# An antibody against a Micrococcales toxin, swap by swap

Our target was a toxin from Micrococcales, possibly just one domain of it. The site was mostly loops, with some helix and strand, and mixed charged side chains with a hydrophobic patch.

The target sequence: MRINPSALKHGITEEDILHADSHRAYESEPDGDVPAKQFVLGWDARGRLLELAILTFDSGHRLVIPTMKARRSSLTLLD

The starting antibody Fv: VH: QVQLVQSGAEVKKPGSSVKVSCKASGYTDNDGDFEWVRQAPGQGLEWMGIIYPLDGDTDYNQRFKGRVTITADESTSTAYMELSSLRSEDTAVYYCAREGYLDDEFIFLWGQGTLVTVSS VL: DIVMTQTPLSLSVTPGQPASISCRSSQSLESEYIVTGLHWYLQKPGQSPQLLIYEVSNRASGVPDRFSGSGSGTDFTLKISRVEAEDVGVYYCMQNRQVPLTFGQGTKLEIK

Folding the sequences together gives this model.
Amino acid sequence: MRINPSALKHGITEEDILHADSHRAYESEPDGDVPAKQFVLGWDARGRLLELAILTFDSGHRLVIPTMKARRSSLTLLD
Amino acid sequence: QVQLVQSGAEVKKPGSSVKVSCKASGYTDNDGDFEWVRQAPGQGLEWMGIIYPLDGDTDYNQRFKGRVTITADESTSTAYMELSSLRSEDTAVYYCAREGYLDDEFIFLWGQGTLVTVSS
Amino acid sequence: DIVMTQTPLSLSVTPGQPASISCRSSQSLESEYIVTGLHWYLQKPGQSPQLLIYEVSNRASGVPDRFSGSGSGTDFTLKISRVEAEDVGVYYCMQNRQVPLTFGQGTKLEIK
């Protein structure tokens, strides 16, 4: 898994993203786009819930694109 | 075809403000970032800031913080850059740009540029 | 801020000959997990910049294979294997590893 540098522009660190990816609370199915986009909620290294957007390329490699702290509307996915 | 179309050239007086628009047309993905870059006559490129339309968050070049405001309207796929307290040094071509992935390729599109001339 | 330094700032090349442009960053752009955020743009006379090479070495769509990029750490290079008249313009490297995003000073390429 690689991280696009743009994912760091919100003051979210590499460590936060890696921790959130390994501590997923919710993950969607990848969509039908090329590359396919997946929505993920995960806990970062500082105990915050992050929304990750993850691209999956046809080669199978994955790229994290711009991330953010989880919105309140996304918390409903944890029910 | 995916394009970024910017508003027309402007002539402004020192101390005023300018607001430049950038519309993504032919574009089907409305969650890509908008970036703003300027180029003074005969000079290089200077990054001004970015907006993340998904959550409306922004990052600014510290040189412009306090004078630049970047906003977006998701419903029209349009970003705006407003620069206040204009000076003659702000005379430049202002570009918007947008990055994304299409057909497994990275794309980075530039608008046509908007000349802003600041003179008394 | 990461300072991007290009050399040379001006380049005059005979058609059909190779060209090479260097870009050095003041900090490493490399990381184990982060894509190396080093990109090359060409601004042809009277036009907006256009992407040539992204993420060090990947050609953007429609860019001829005579353009190539390489490098690691702090040192990056754009090469044109055989310069053509349409290659005239100003070449910029840019980093998006951290905010603020910064460009090199530009390299003006002219035909001799």

Every structure and every shift in binding here came from computation, not experiment. I'll mark heavy-chain residues H: and light-chain residues L:, numbered sequentially along each chain; residues without a prefix belong to the target. Each round built on the best design so far, which I'll call the current lead.

## Round 1: L:Ser31Tyr

Versus the starting design, L:Ser31Tyr was predicted to bind worse. The serine had hydrogen-bonded to target Glu14, which the tyrosine only grazed, perhaps because its hydroxyl sat too far out. A salt bridge from H:Asp31 to target Lys37 also disappeared. We kept the serine.

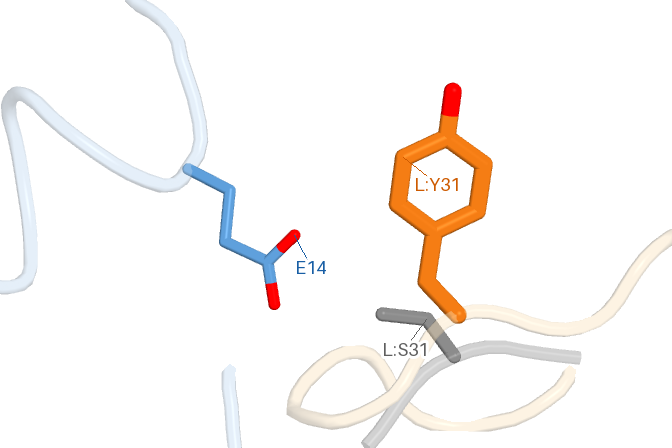
L:Ser31Tyr beside target Glu14, with the old side chain gray, the new one orange and the target blue. Dashes in these pictures mark polar contacts in a single prediction; some don't hold up in repeat predictions, and the text doesn't count them.

## Round 2: H:Asp29Trp

The modelled interaction of the H:Asp29Trp variant kept about the strength of the current lead. In the first heavy-chain loop, the aspartate had only brushed target Lys37, and the tryptophan found no lasting partner. The extra bulk apparently bought nothing, and the lead stayed.

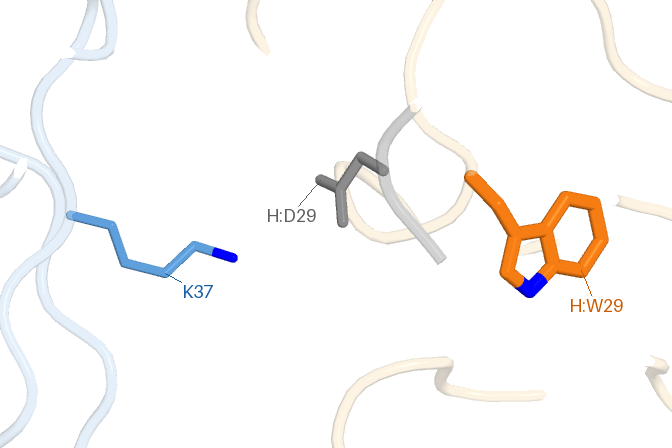
H:Asp29Trp near target Lys37.

## Round 3: L:Val35Glu

After L:Val35Glu, the binder was expected to bind far more loosely. The valine, in the first light-chain loop, had rested against target Arg2 and shared a backbone hydrogen bond with Ile3. The variant could not be placed reliably and was dropped. Perhaps a charge suited this close backbone pairing poorly, even with an arginine nearby.

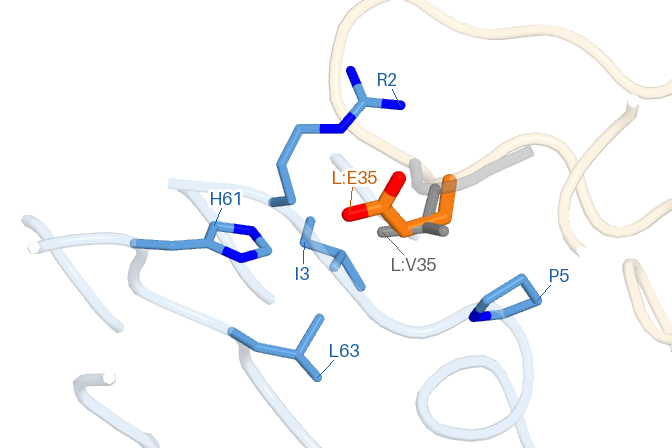
L:Val35Glu with target Arg2, Ile3 and Pro5.

## Round 4: H:Glu99Tyr, L:Tyr33Gly, L:Asn96Asp

Next came the binder carrying H:Glu99Tyr, L:Tyr33Gly and L:Asn96Asp, which greatly underperformed the current lead in predicted binding. H:Glu99 had hydrogen-bonded to target Ser6, L:Asn96 had touched Pro5, and L:Tyr33 had covered Glu14 and Leu18 while pairing with the Ile3 backbone. With no trustworthy structure, we couldn't single out a culprit, and none of the swaps survived.

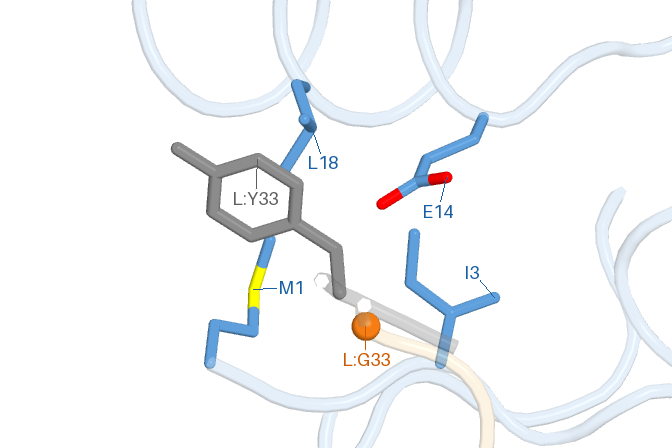
L:Tyr33Gly with target Met1, Ile3, Glu14 and Leu18.

## Round 5: H:Asp104Arg, L:Val35Glu, L:Gly37Val

So here was the deal with H:Asp104Arg, L:Val35Glu and L:Gly37Val: predicted binding was far worse. H:Asp104, in the third heavy-chain loop, had nestled against target Val34, Pro35, Phe57 and Asp58, while L:Gly37 had skimmed Pro5. No dependable complex emerged, and the lead held. L:Val35Glu had been very costly alone, so we learned little about its companions.

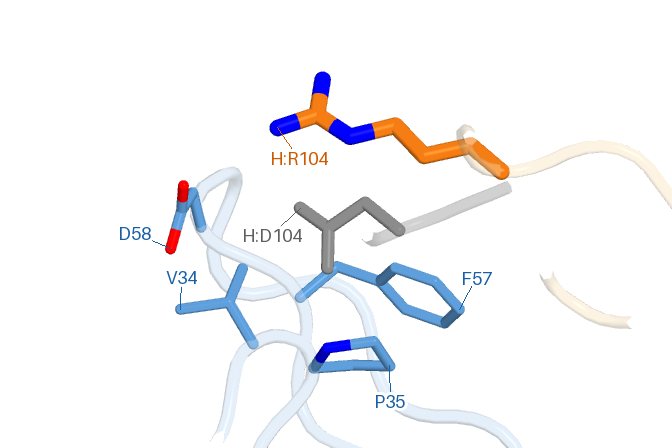
H:Asp104Arg with target Val34, Pro35, Phe57 and Asp58.

## Round 6: H:Leu102Tyr, H:Asp104Gly, L:Tyr33Leu

It seemed from the prediction that the variant with H:Leu102Tyr, H:Asp104Gly and L:Tyr33Leu bound less strongly than the current lead. The glycine made a backbone hydrogen bond to target Val34 but gave up the aspartate's packing. L:Leu33 held Ile3 and Leu18 but lost Glu14, and H:Tyr102 lacked even the leucine's faint touch on Val34. Reduced packing plausibly explained the decline, and we kept none of the three.

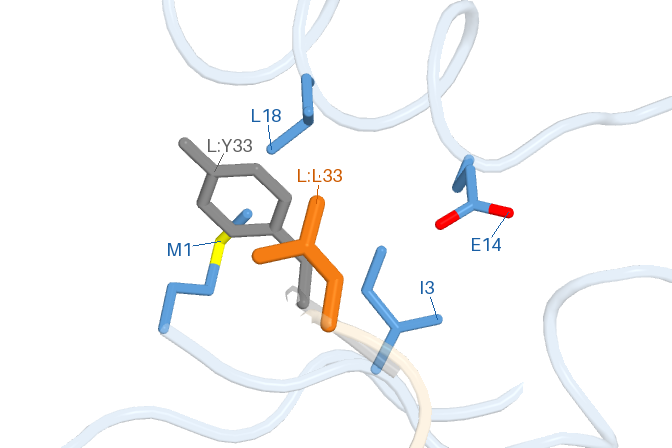
L:Tyr33Leu with target Met1, Ile3, Glu14 and Leu18.

## Round 7: H:Tyr52Arg, H:Glu105Gly, L:Val56Ile

Versus the current lead, H:Tyr52Arg with H:Glu105Gly and L:Val56Ile was computed to bind worse. The tyrosine had lain against target Lys9 and His10. Arginine kept His10 and reached Met68 and the Thr67 backbone, but left Lys9, possibly through charge repulsion. The other two positions made little or no contact, though neighbouring H:Asp104 lost its hydrogen bond to the target's Asp58 backbone. The lead was unchanged.

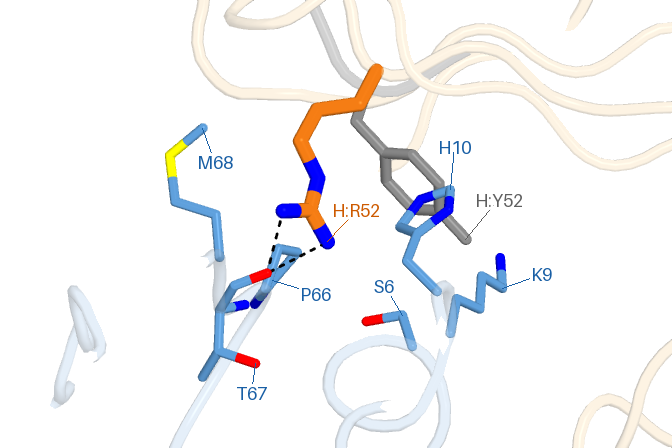
H:Tyr52Arg with target Lys9, His10, Thr67 and Met68.

## Round 8: H:Asp104Arg, L:Glu32Pro, L:Arg97Lys

The modelled interaction of the H:Asp104Arg, L:Glu32Pro and L:Arg97Lys variant lost strength against the current lead. You might expect arginine to welcome target Asp58, yet it formed no stable contact where the aspartate had fitted closely. H:Tyr101 also shifted its contacts, while both light-chain positions stayed marginal. This set was dropped.

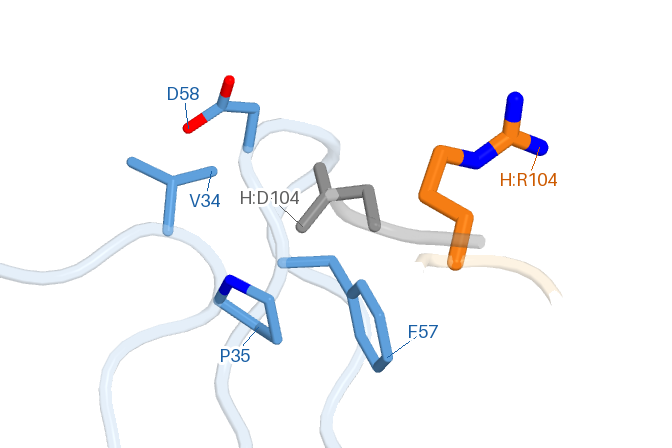
H:Asp104Arg beside target Val34, Pro35, Phe57 and Asp58.

## Round 9: H:Asp104Leu

After H:Asp104Leu, the binder was predicted to hold on far more loosely. Despite the hydrophobic target residues nearby, leucine kept none of the aspartate's contacts. H:Tyr101 also lost target Pro35 and Phe57, and H:Asp103 lost its backbone bond to Val34. The aspartate, which we retained, may have positioned this whole loop through its hydrogen bond to the Asp58 backbone.

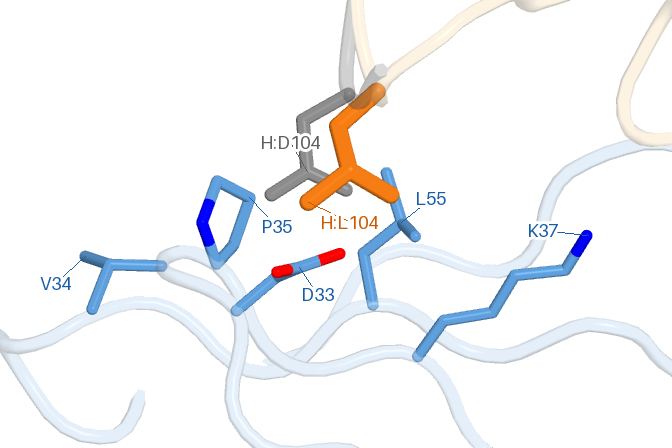
H:Asp104Leu near target Val34, Pro35 and Lys37, with the old binder overlaid on the new pose.

## Round 10: L:Val99Arg

Then we had the binder carrying L:Val99Arg, which outperformed the current lead in predicted binding. In the third light-chain loop, valine had leaned on target Lys9, whereas arginine only skimmed Ser6, Leu8 and Lys9, hardly an explanation. The benefit may have been indirect: H:Tyr52 traded His10 for Pro66 and a hydrogen bond to the Ser6 backbone, and H:Leu54 reached Arg71. This became the current lead.

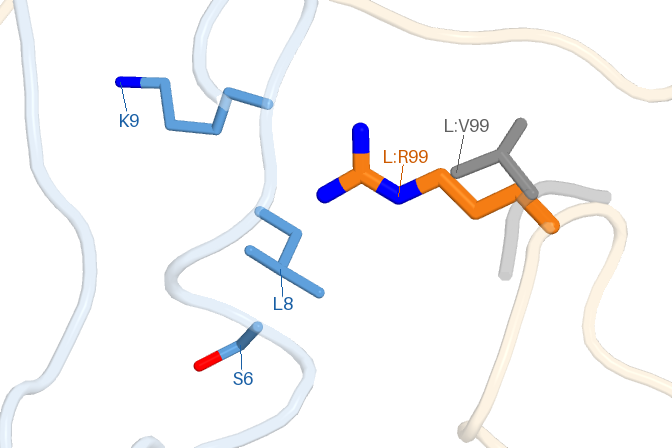
L:Val99Arg with target Ser6, Leu8 and Lys9.

## Round 11: H:Leu54Glu, H:Tyr101Ser, L:Ser31Asp

Here was the story with H:Leu54Glu, H:Tyr101Ser and L:Ser31Asp: computed binding was better, and all three carried forward. Their own contacts didn't explain it. H:Glu54 kept target Met68 but lost Arg71, and L:Asp31 sat near the like-charged Glu14. H:Ser101 kept Pro35 but surrendered Asn4, Leu55, Phe57 and Leu63.

However, H:Phe106 now met target Asn4, H:Tyr52 pressed against Ser6, and H:Asp57 hydrogen-bonded to His10. The smaller serine may have let its neighbours settle in, but no swap was tested alone.

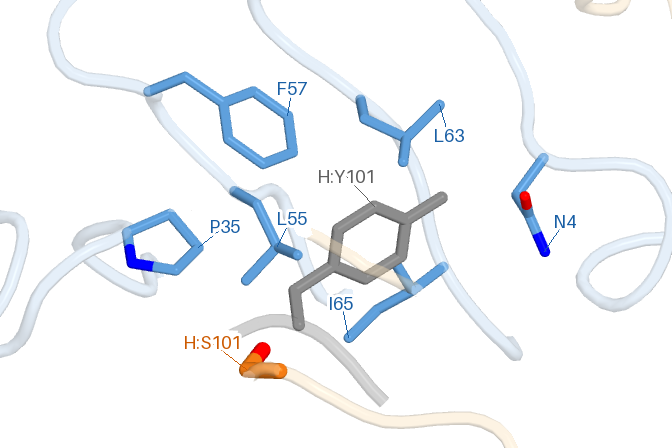
H:Tyr101Ser with target Asn4, Pro35, Leu55, Phe57 and Leu63.

## Round 12: H:Asp104Arg

It appeared from the model that the H:Asp104Arg variant bound far less strongly than the current lead. No reliable arrangement was found, and the aspartate stayed. Now isolated, this swap suggested that a short side chain's fit and its bond to the target's Asp58 backbone mattered more than pairing opposite charges.

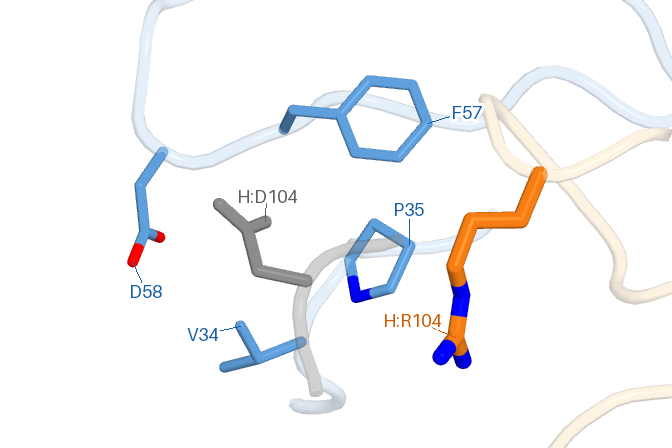
H:Asp104Arg overlaid on the earlier pose, with target Val34, Pro35, Phe57 and Asp58.

## Round 13: H:Asp31Ile, H:Ser101Tyr, L:Asp31Ser

Versus the current lead, H:Asp31Ile with H:Ser101Tyr and L:Asp31Ser was predicted to bind worse. Isoleucine forfeited the salt bridge to target Lys37, and L:Ser31 only brushed Glu14. The restored tyrosine regained Asn4 and the hydrophobic patch, but H:Phe106 lost Asn4 and Leu55, as though the two rings competed. Either the lost bridge or that rivalry could have mattered. The lead stood.

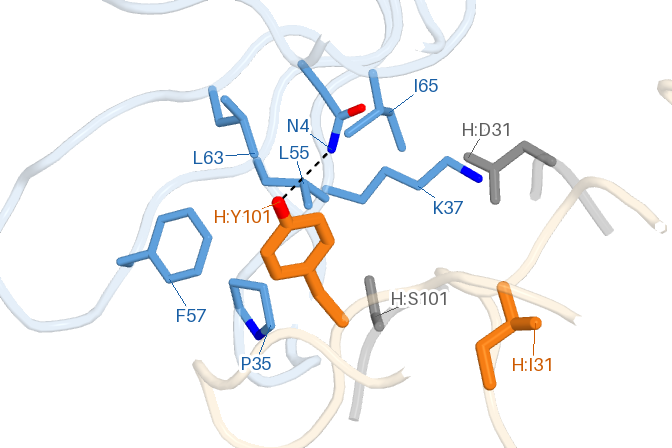
H:Ser101Tyr and H:Asp31Ile with target Asn4, Lys37, Leu55 and Phe57.

## Round 14: H:Asp31Ile, L:Val35Glu, L:Asn58Lys

The computed interaction of the H:Asp31Ile, L:Val35Glu and L:Asn58Lys variant lost much strength against the current lead. The first two swaps replaced partners of target Lys37 and Arg2, while L:Asn58 had made no lasting contact. Like every variant containing L:Val35Glu, this one gave no credible complex and was discarded.

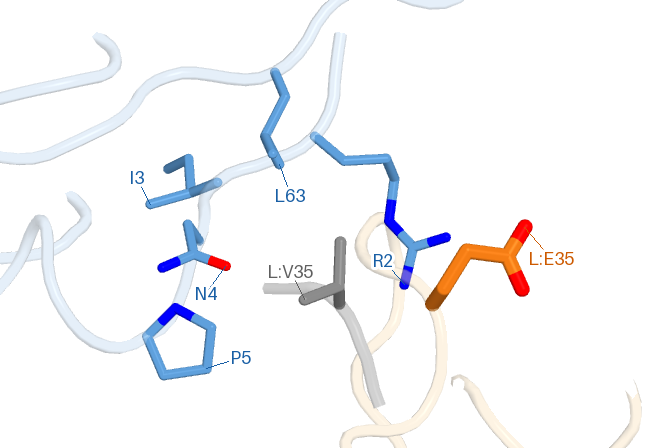
L:Val35Glu overlaid on the earlier pose, with target Arg2, Ile3, Asn4 and Pro5.

## Round 15: L:Ile34Trp

After L:Ile34Trp, the binder was expected to bind far more loosely. The isoleucine had tucked among target Pro5, Leu8 and Glu14, its backbone hydrogen-bonding to Arg2. Tryptophan was probably too bulky for that space, though its placement was too uncertain to confirm this. We kept the isoleucine.

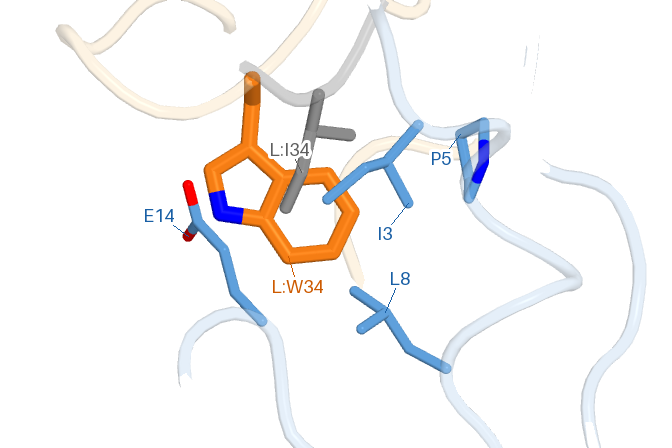
L:Ile34Trp overlaid on the earlier pose, with target Ile3, Pro5, Leu8 and Glu14.

## Round 16: H:Asp29Tyr, H:Tyr52Asn, L:Thr36Lys

Next was the binder carrying H:Asp29Tyr, H:Tyr52Asn and L:Thr36Lys, which fell far short of the current lead in predicted binding. In the lead, H:Asp29 formed a salt bridge with target Lys37, H:Tyr52 engaged Ser6, Lys9 and Pro66, and L:Thr36 grazed Arg2. Losing the bridge, losing the ring or adding positive charge near Arg2 might each have hurt, but we had no reliable structure to inspect. None carried forward.

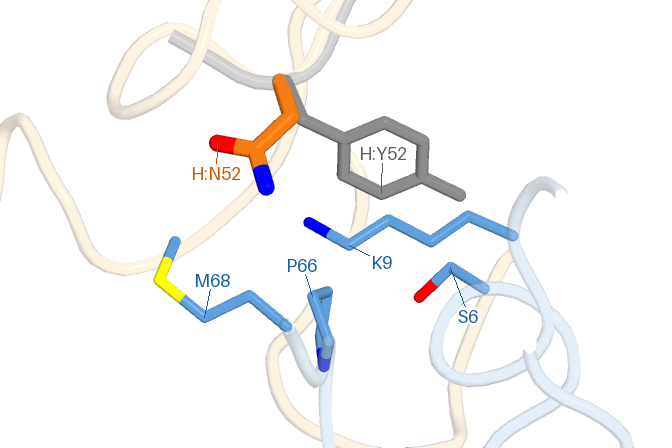
H:Tyr52Asn overlaid on the earlier pose, with target Ser6, Lys9, Pro66 and Met68.

## Round 17: L:Thr36Gly

So here was the deal with L:Thr36Gly: modelled binding was far worse. The threonine's faint contact with target Arg2 couldn't account for that, and the variant had no well-defined bound position. Glycine may have loosened the loop that paired with the target's backbone. The threonine stayed.

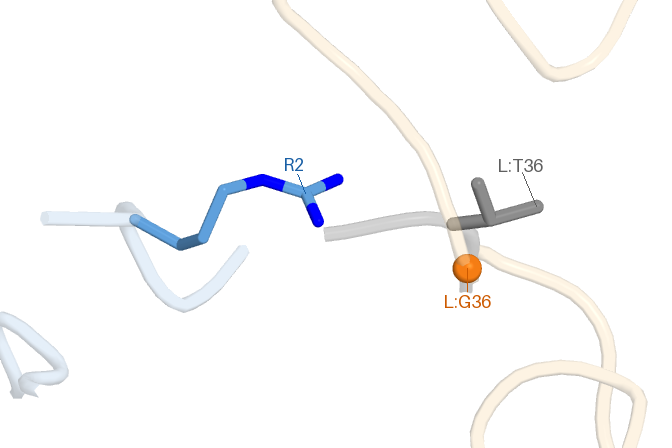
L:Thr36Gly overlaid on the earlier pose, with target Arg2.

## What this target wanted

The best design came from round 11 and carried H:Leu54Glu, H:Tyr101Ser, L:Ser31Asp and L:Val99Arg. It was predicted to bind far better than the start, with a confidently modelled interface.

Its sequence: VH: QVQLVQSGAEVKKPGSSVKVSCKASGYTDNDGDFEWVRQAPGQGLEWMGIIYPEDGDTDYNQRFKGRVTITADESTSTAYMELSSLRSEDTAVYYCAREGSLDDEFIFLWGQGTLVTVSS VL: DIVMTQTPLSLSVTPGQPASISCRSSQSLEDEYIVTGLHWYLQKPGQSPQLLIYEVSNRASGVPDRFSGSGSGTDFTLKISRVEAEDVGVYYCMQNRQRPLTFGQGTKLEIK

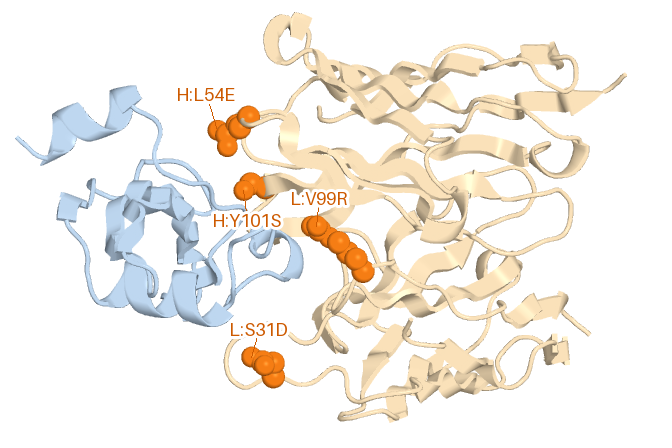
The final complex, with the target pale blue, the binder pale orange and side chains differing from the start as orange spheres.

So what should you take home? On the light chain, the predictions favored L:Tyr33 and L:Val35 pairing with the target's Ile3 backbone, the moderately sized hydrophobic L:Ile34 between them, and L:Thr36 alongside.

On the heavy chain, they favored acids facing the target's lysines: H:Asp29 and H:Asp31 at Lys37, and H:Asp55 at Lys9. H:Asp57 and H:Glu99 supplied hydrogen bonds, and the short H:Asp104 bonded to the Asp58 backbone despite the like charge. Aromatic H:Tyr52 covered Ser6, Lys9 and Pro66, while H:Phe106 covered Leu55, Leu63 and Ile65. A small H:Ser101 was favored only as part of a trio; L:Val99Arg was the one swap that helped alone.

The predictions argued against glutamate at L:35, tryptophan at L:34, glycine at L:36, and leucine or arginine at H:104. Here, they seemed to favor preserving backbone hydrogen bonds and loop fit over adding bulk or chasing the nearest opposite charge.